# Side-chain swaps in a nanobody against bacterial Killer protein

The nanobody covers a mostly helical surface of the bacterial Killer protein. Charged side chains line one end of this patch, a methionine and two alanines form a nonpolar middle, and a short loop with serine and proline lies along the edge.

Target sequence: MSIRSFASKATETLFRTGRHKDFSGIAKVAVRKLDMLEAATVLQDLRSPPANHLEALKGDRAGQHSIRINDQFRICFIWGSSGPEQVEIVDYH

Starting nanobody: QLQLVESGGGLVQAGGSMRLSCAASRNVINLWTGWHRQAPGKQRELVAKIILSLIKYADSVKGRFTISRDNTKNTVYLQMNSLKVEDTAVYYCAAEDDELGKDYWGQGTQVTVSS

This is the structural model for those sequences.
């Protein structure tokens, strides 16, 4: 389902153009993971491949989920009824 | 290592159909695998790609092209219907391994659509 909204302009720019200075080292992988998020029709689609490490978030991000880009970066999002919302690449270091 | 070998290209009349095959040397179900194309003087562009059950198409080919995968043969197919002259390009199979940071490309196969 199409991504409905982004929580950061940098993430949106990366998805739409393939480039952003904040993400230069992870741009290809990040876009490919965002493509998975856009293509998914149910949340469980994102459990595969297992390297996604689909996780329900807690605390300040309760109600969100994440999938892994690498050991430092994840994509956080709300799984909305009409598609992913508040999509954002987040540094988890 | 991963090797990709394309086949099935050639000459076809506009409105016709053609099927491309990409034989992979190992299983690619967990990799975005699919097709890019490059026309003379243009940048290479995504056509279609598949990972697990997820598929992405370029807008220019939606409804005309279908990507599929046979995991028992490690082969990805592109069925191209209602071909147009603007579909003329070299078609490359590609597989993207994000865990290893490597992209793999075939040698390409020419598709020429004549009016």
């Amino acid at each position: 389902m199409s991504i409905r909204s982004f929580a950061s302009k940098a993430t949106e720019t990366l998805f739409r153009t393939g480039r952003h200075k904040d993400f230069s080292g992870i741009a290809k992988v990040a876009v490919r993971k965002l493509d998975m998020l856009e293509a998914a029709t149910v949340l469980q689609d994102l459990r595969s491949p297992p390297a996604n490490h689909l996780e329900a978030l807690k605390g300040d991000r309760a109600g969100q989920h994440s999938i892994r880009i690498n050991d430092q970066f994840r994509i956080c999002f709300i799984w909305g009824s009409s598609g992913p919302e508040q999509v954002e690449i987040v540094d988890y270091h | 290592q991963l090797q990709l070998v394309e086949s099935g290209g050639g000459l076809v009349q506009a409105g016709g159909s053609m099927r491309l095959s990409c034989a992979a040397s190992r299983n690619v179900i967990n990799l975005w695998t699919g097709w890019h194309r490059q026309a003379p003087g243009k940048q290479r562009e995504l056509v279609a790609k598949i990972i697990l059950s997820l598929i992405k198409y370029a807008d220019s080919v939606k409804g005309r092209f279908t990507i599929s995968r046979d995991n028992t043969k490690n082969t990805v197919y592109l069925q191209m219907n209602s071909l147009k002259v603007e579909d003329t390009a070299v078609y490359y199979c590609a597989a993207e391994d994000d865990e290893l940071g490597k992209d793999y490309w075939g040698q390409g196969t020419q598709v020429t659509v004549s009016s």

Numbering runs sequentially along each chain, without an antibody scheme. At the start, the binder's CDR1 lays Trp32 against target Arg32, Asp35 and Met36. In CDR2, Lys49 and Lys56 pair with target Asp35, while in CDR3, Glu96, Asp98 and Asp103 pair with target Arg32.

All structures and binding effects here are computed, not measured, and may be mistaken. Each mutant is compared with the parent, meaning the best design up to that point.

## Glu96Asp

Predicted affinity decreases with Glu96Asp. The shorter acid keeps both the packing and the salt bridge with target Arg32, but binder Ile51 loses contact with target Met36. Holding the same ion pair with less reach may shift the binder.

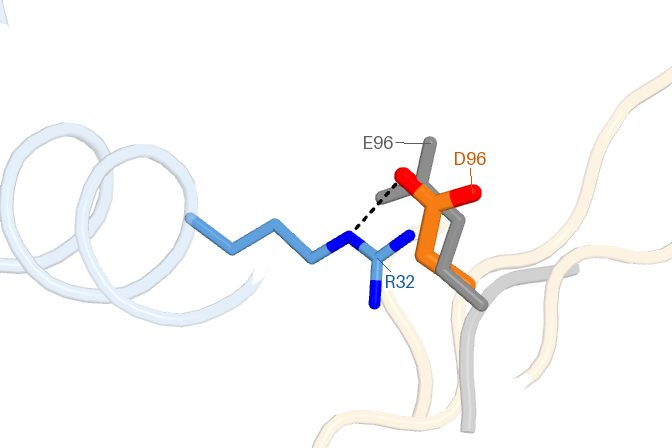
Glu96Asp, with the old side chain in gray, the new one in orange and target Arg32 in blue. Only one of the repeated predictions is pictured each time, with dashes for its possible hydrogen bonds; the text goes by what most predictions agree on, which may be fewer bonds.

## Trp32Gln/Ile55Val/Asp98Ile

The Trp32Gln/Ile55Val/Asp98Ile mutant is expected to be a much weaker binder, and it cannot be placed reliably on the target. In the parent, Trp32 lies along the helix and hydrogen-bonds to the backbone of target Arg32, Asp98 pairs with that arginine, and Ile55 only grazes target Ala39. Losing the ring and the charge probably matters, but the three effects cannot be separated.

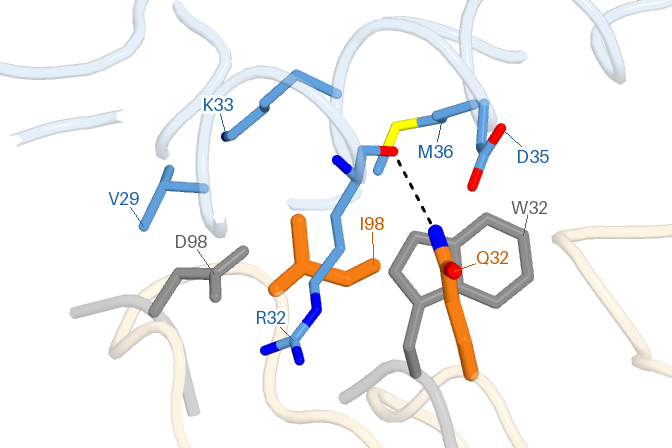
Trp32Gln and Asp98Ile beside target Val29, Arg32, Asp35 and Met36.

## Ile51Trp/Ile55Met/Glu96Trp

With Ile51Trp/Ile55Met/Glu96Trp, predicted affinity increases, and this mutant becomes the parent. Where binder Ile51 touches only target Met36, the tryptophan spreads across Met36, Ala39, Ala40 and Asp45 and hydrogen-bonds to the backbone of Ser48. An indole suits such a spot, since small alanines leave room for its flat face and its NH can reach a carbonyl.

Binder Met55 makes no lasting contact, and Trp96 rests against target Arg32 without the former salt bridge. Position 51 gains the most contact, although this mutant alone cannot assign the credit.

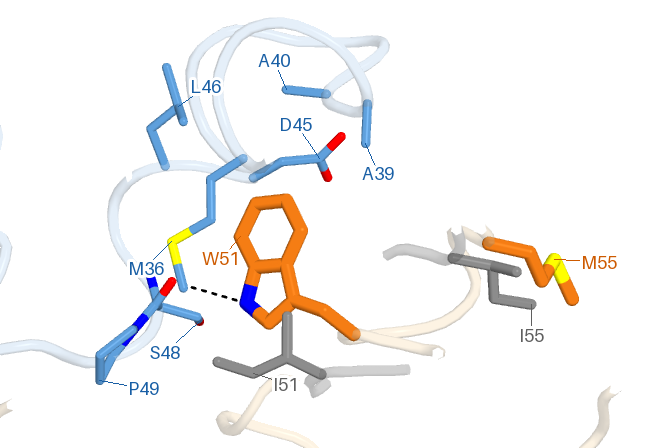
Ile51Trp and Ile55Met with target Met36, Ala39, Ala40, Asp45 and Ser48.

## Leu52Asp/Leu54Ile/Asp98Phe

The modelled interaction gets much weaker with Leu52Asp/Leu54Ile/Asp98Phe, and no dependable binding geometry emerges. The parent's Leu52 lies against target Asp45 and Ser48, its Leu54 against Ala39, and its Asp98 against Val29 and Arg32. A new acid near target Asp45 could be repelled, and phenylalanine cannot keep the salt bridge to Arg32, but no single swap can be blamed.

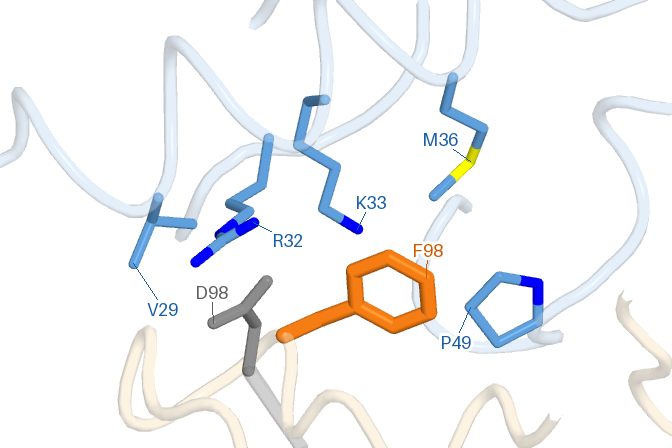
Asp98Phe with target Val29, Arg32, Lys33, Met36 and Pro49.

## Asn30Asp

Predicted affinity is higher with Asn30Asp, so the swap is carried forward. The asparagine in CDR1 touches target Pro49, whereas the aspartate touches Ser48 as well. The two side chains are nearly the same shape, so a closer fit to the loop may contribute. No salt bridge appears to explain a role for the charge.

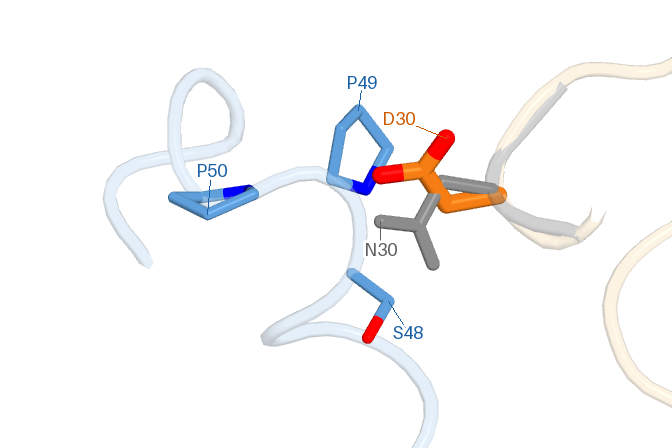
Asn30Asp next to target Ser48, Pro49 and Pro50.

## Trp51Ile

Restoring the starting residue through Trp51Ile lowers predicted affinity sharply. Isoleucine reaches target Met36 and Pro49 but gives up Ala39, Ala40, Asp45 and the hydrogen bond to Ser48. Binder Leu52 and Leu54 pick up contacts, apparently without compensating. This reversal isolates position 51 and supports the tryptophan as a major source of the earlier gain.

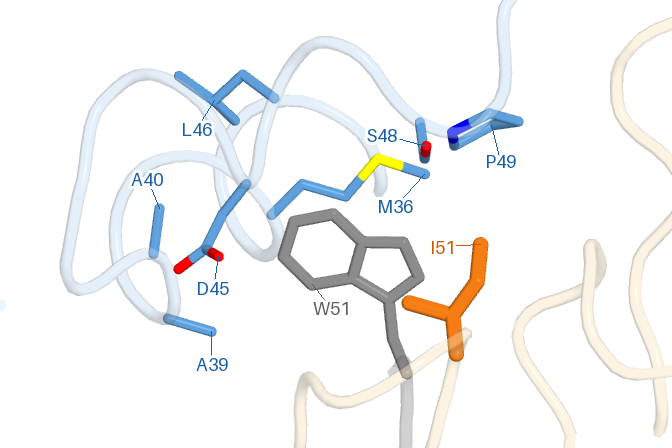
Trp51Ile among target Met36, Ala39, Ala40, Asp45, Ser48 and Pro49.

## Leu52Gly

Leu52Gly is expected to give a far weaker binder, and its position on the target is uncertain. Glycine removes the side chain that covers target Asp45 and Ser48. It may also loosen the CDR2 backbone right beside binder Trp51.

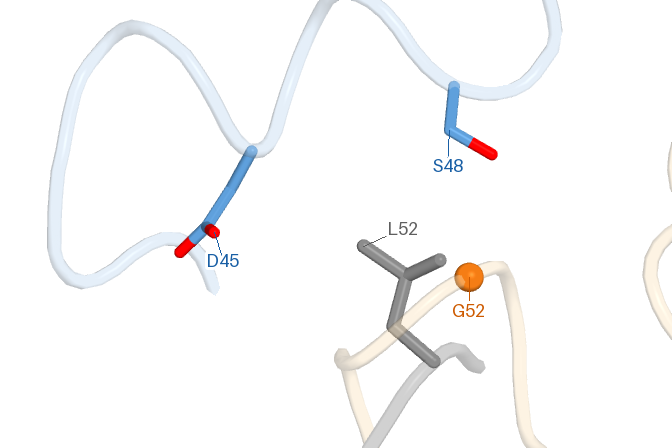
Leu52Gly opposite target Asp45 and Ser48.

## Lys49His

Predicted affinity falls steeply with Lys49His. The lysine forms a salt bridge with target Asp35, while histidine, shorter and mostly uncharged, finds no consistent partner. Binder Trp32 and Asp98 also lose packing against target Arg32. Binder Lys56 alone therefore seems insufficient at this aspartate.

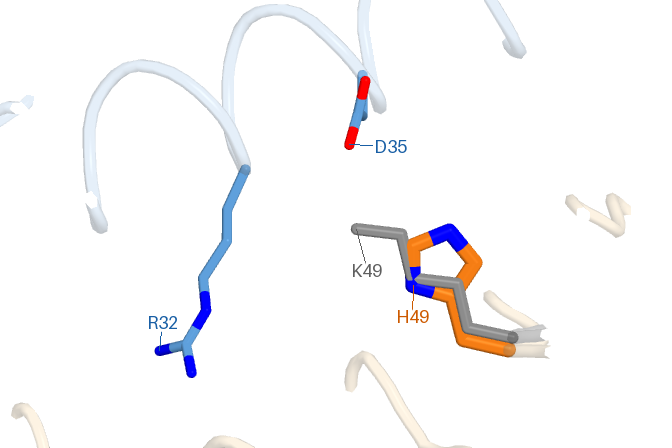
Lys49His near target Arg32 and Asp35.

## Trp96Phe

The modelled interaction gets stronger with Trp96Phe, which joins the parent. Both rings lie against target Arg32, as aromatic faces often do with arginine. The smaller ring may fit more easily, but the contacts are unchanged and do not explain the gain.

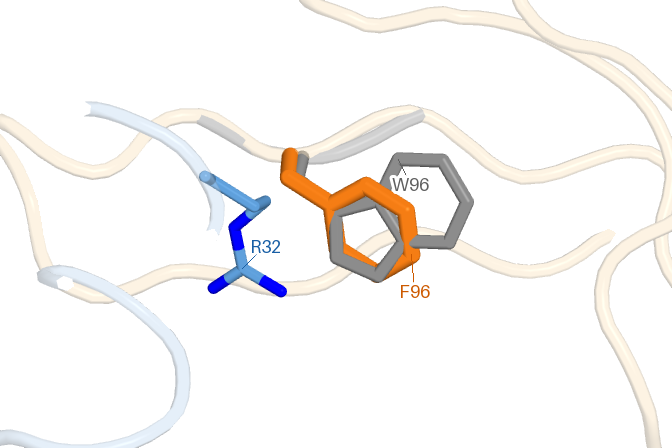
Trp96Phe alongside target Arg32.

## Trp32Tyr

For Trp32Tyr, predicted affinity is much lower. Tyrosine still touches target Arg32 and Asp35 and makes a hydrogen bond to Asp35, but it loses Met36, Ala39 and the bond to the Arg32 backbone. Binder Trp51 also slips off target Ala40 and Asp45. The new polar contact seems a poor trade for the indole's nonpolar coverage.

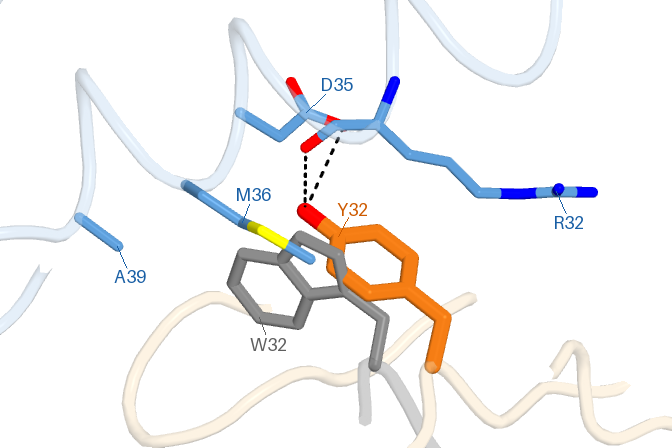
Trp32Tyr with target Arg32, Asp35, Met36 and Ala39.

## Asp98Glu

Asp98Glu brings a large decrease in predicted affinity. Glutamate keeps the contacts with target Val29 and Arg32, including the salt bridge, and adds Lys33, so the contacts do not account for the loss. One possibility is that the longer, more flexible chain is costlier to hold in place.

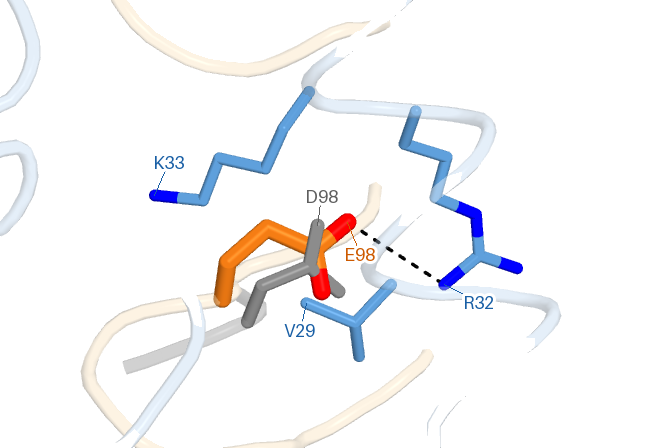
Asp98Glu beside target Val29, Arg32 and Lys33.

## Trp51His

With Trp51His, the modelled interaction becomes far weaker. Like isoleucine, histidine touches only target Met36 and Pro49, and the hydrogen bond to Ser48 disappears. An aromatic ring with an NH is apparently not enough without the span of the indole.

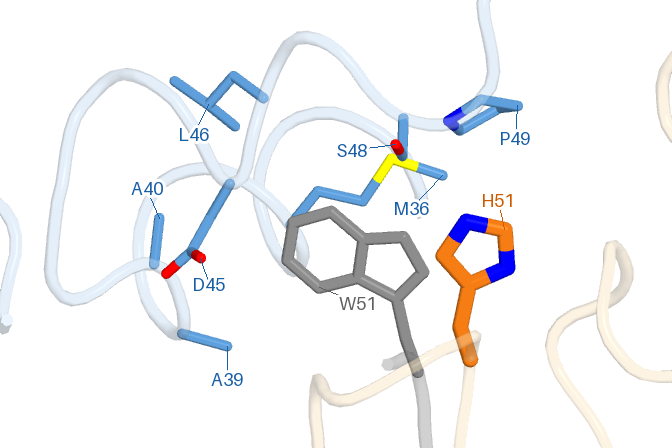
Trp51His among target Met36, Ala39, Ala40, Asp45, Ser48 and Pro49.

## Asp98Tyr

The Asp98Tyr mutant is expected to be a weaker binder. Tyrosine lies against target Arg32, Lys33 and Met36 but gives up Val29 and the salt bridge, while binder Phe96 gains target Lys28 and Val29. The added packing may partly offset the missing ion pair. Since glutamate keeps the charge and fares worse, charge alone cannot explain the preference for aspartate.

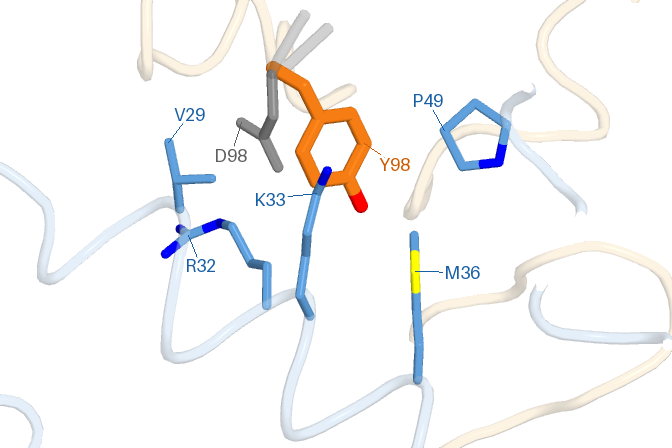
Asp98Tyr with target Val29, Arg32, Lys33 and Met36.

## Leu52Phe

Predicted affinity decreases greatly with Leu52Phe. Leucine touches target Asp45 and Ser48, whereas the ring sits on Ser48 and Pro49. Binder Trp51 gains contact with that same loop, and both Trp51 and Trp32 lose target Ala39. The extra bulk appears to draw the tryptophans away from their seat on the helix.

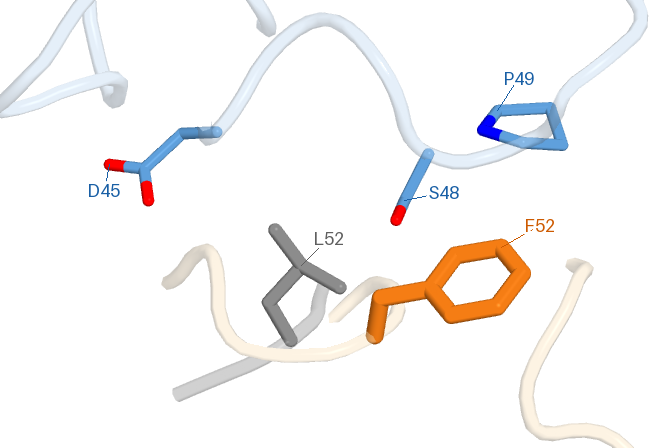
Leu52Phe next to target Asp45, Ser48 and Pro49.

## Trp32Leu

Trp32Leu leaves predicted affinity far lower, with no trustworthy arrangement of the complex. Leucine is nonpolar, but its side chain cannot hydrogen-bond to the target backbone and is probably too small to span Arg32 to Ala39 as the tryptophan does.

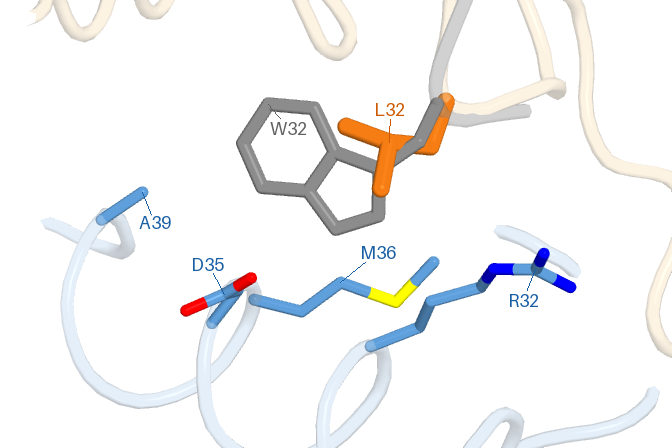
Trp32Leu with target Arg32, Asp35, Met36 and Ala39.

## Glu99Tyr

Predicted affinity is essentially unchanged by Glu99Tyr, and the parent keeps its glutamate. Either side chain touches target Ala51, which suggests that this contact depends little on charge.

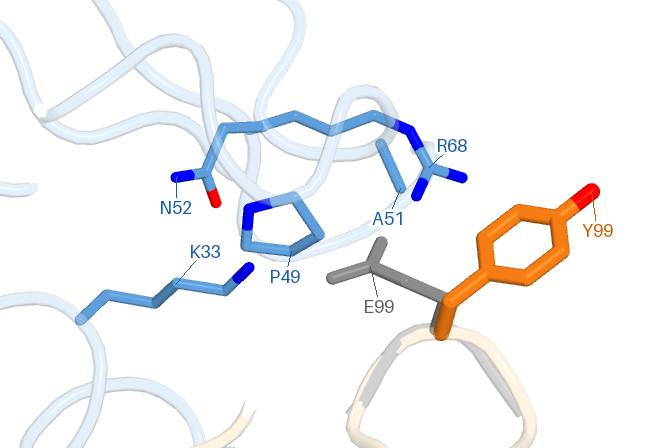
Glu99Tyr near target Lys33, Pro49, Ala51, Asn52 and Arg68.

## Asn30Asp/Ile51Trp/Ile55Met/Glu96Phe

The best design overall carries Asn30Asp/Ile51Trp/Ile55Met/Glu96Phe, and its predicted affinity is much higher than that of the starting nanobody. Its interface is modelled with confidence. Binder Met55 is never tested alone and may simply be a passenger.

Final sequence: QLQLVESGGGLVQAGGSMRLSCAASRNVIDLWTGWHRQAPGKQRELVAKIWLSLMKYADSVKGRFTISRDNTKNTVYLQMNSLKVEDTAVYYCAAFDDELGKDYWGQGTQVTVSS

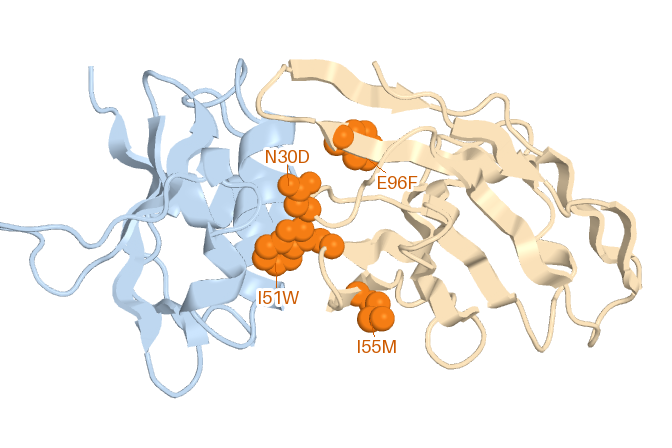
The final complex, with the target in pale blue, the binder in pale orange and the side chains that differ from the start as orange spheres.

## What this target wants from a binder

The predictions favor tryptophans at binder positions 32 and 51, each covering target Met36 and Ala39 and each hydrogen-bonding to the target backbone. Beside them, position 52 does best with leucine, ahead of both glycine and phenylalanine, and position 30 prefers aspartate to asparagine against the target's Ser48 and Pro49.

At the charged end, the favored binder holds target Asp35 with Lys49 and Lys56, and surrounds target Arg32 with Asp98, Asp103 and the ring of Phe96. The roles of Lys56 and Asp103 rest on contacts alone, as neither is swapped. Position 99 accepts glutamate or tyrosine.

The swaps to avoid, by these predictions, are those that shrink either tryptophan, strip or enlarge Leu52, remove the long cation at 49, or replace the short acid at 98. Even a conservative swap that keeps its salt bridge can lower predicted affinity on this surface, so reach and shape deserve as much attention as charge.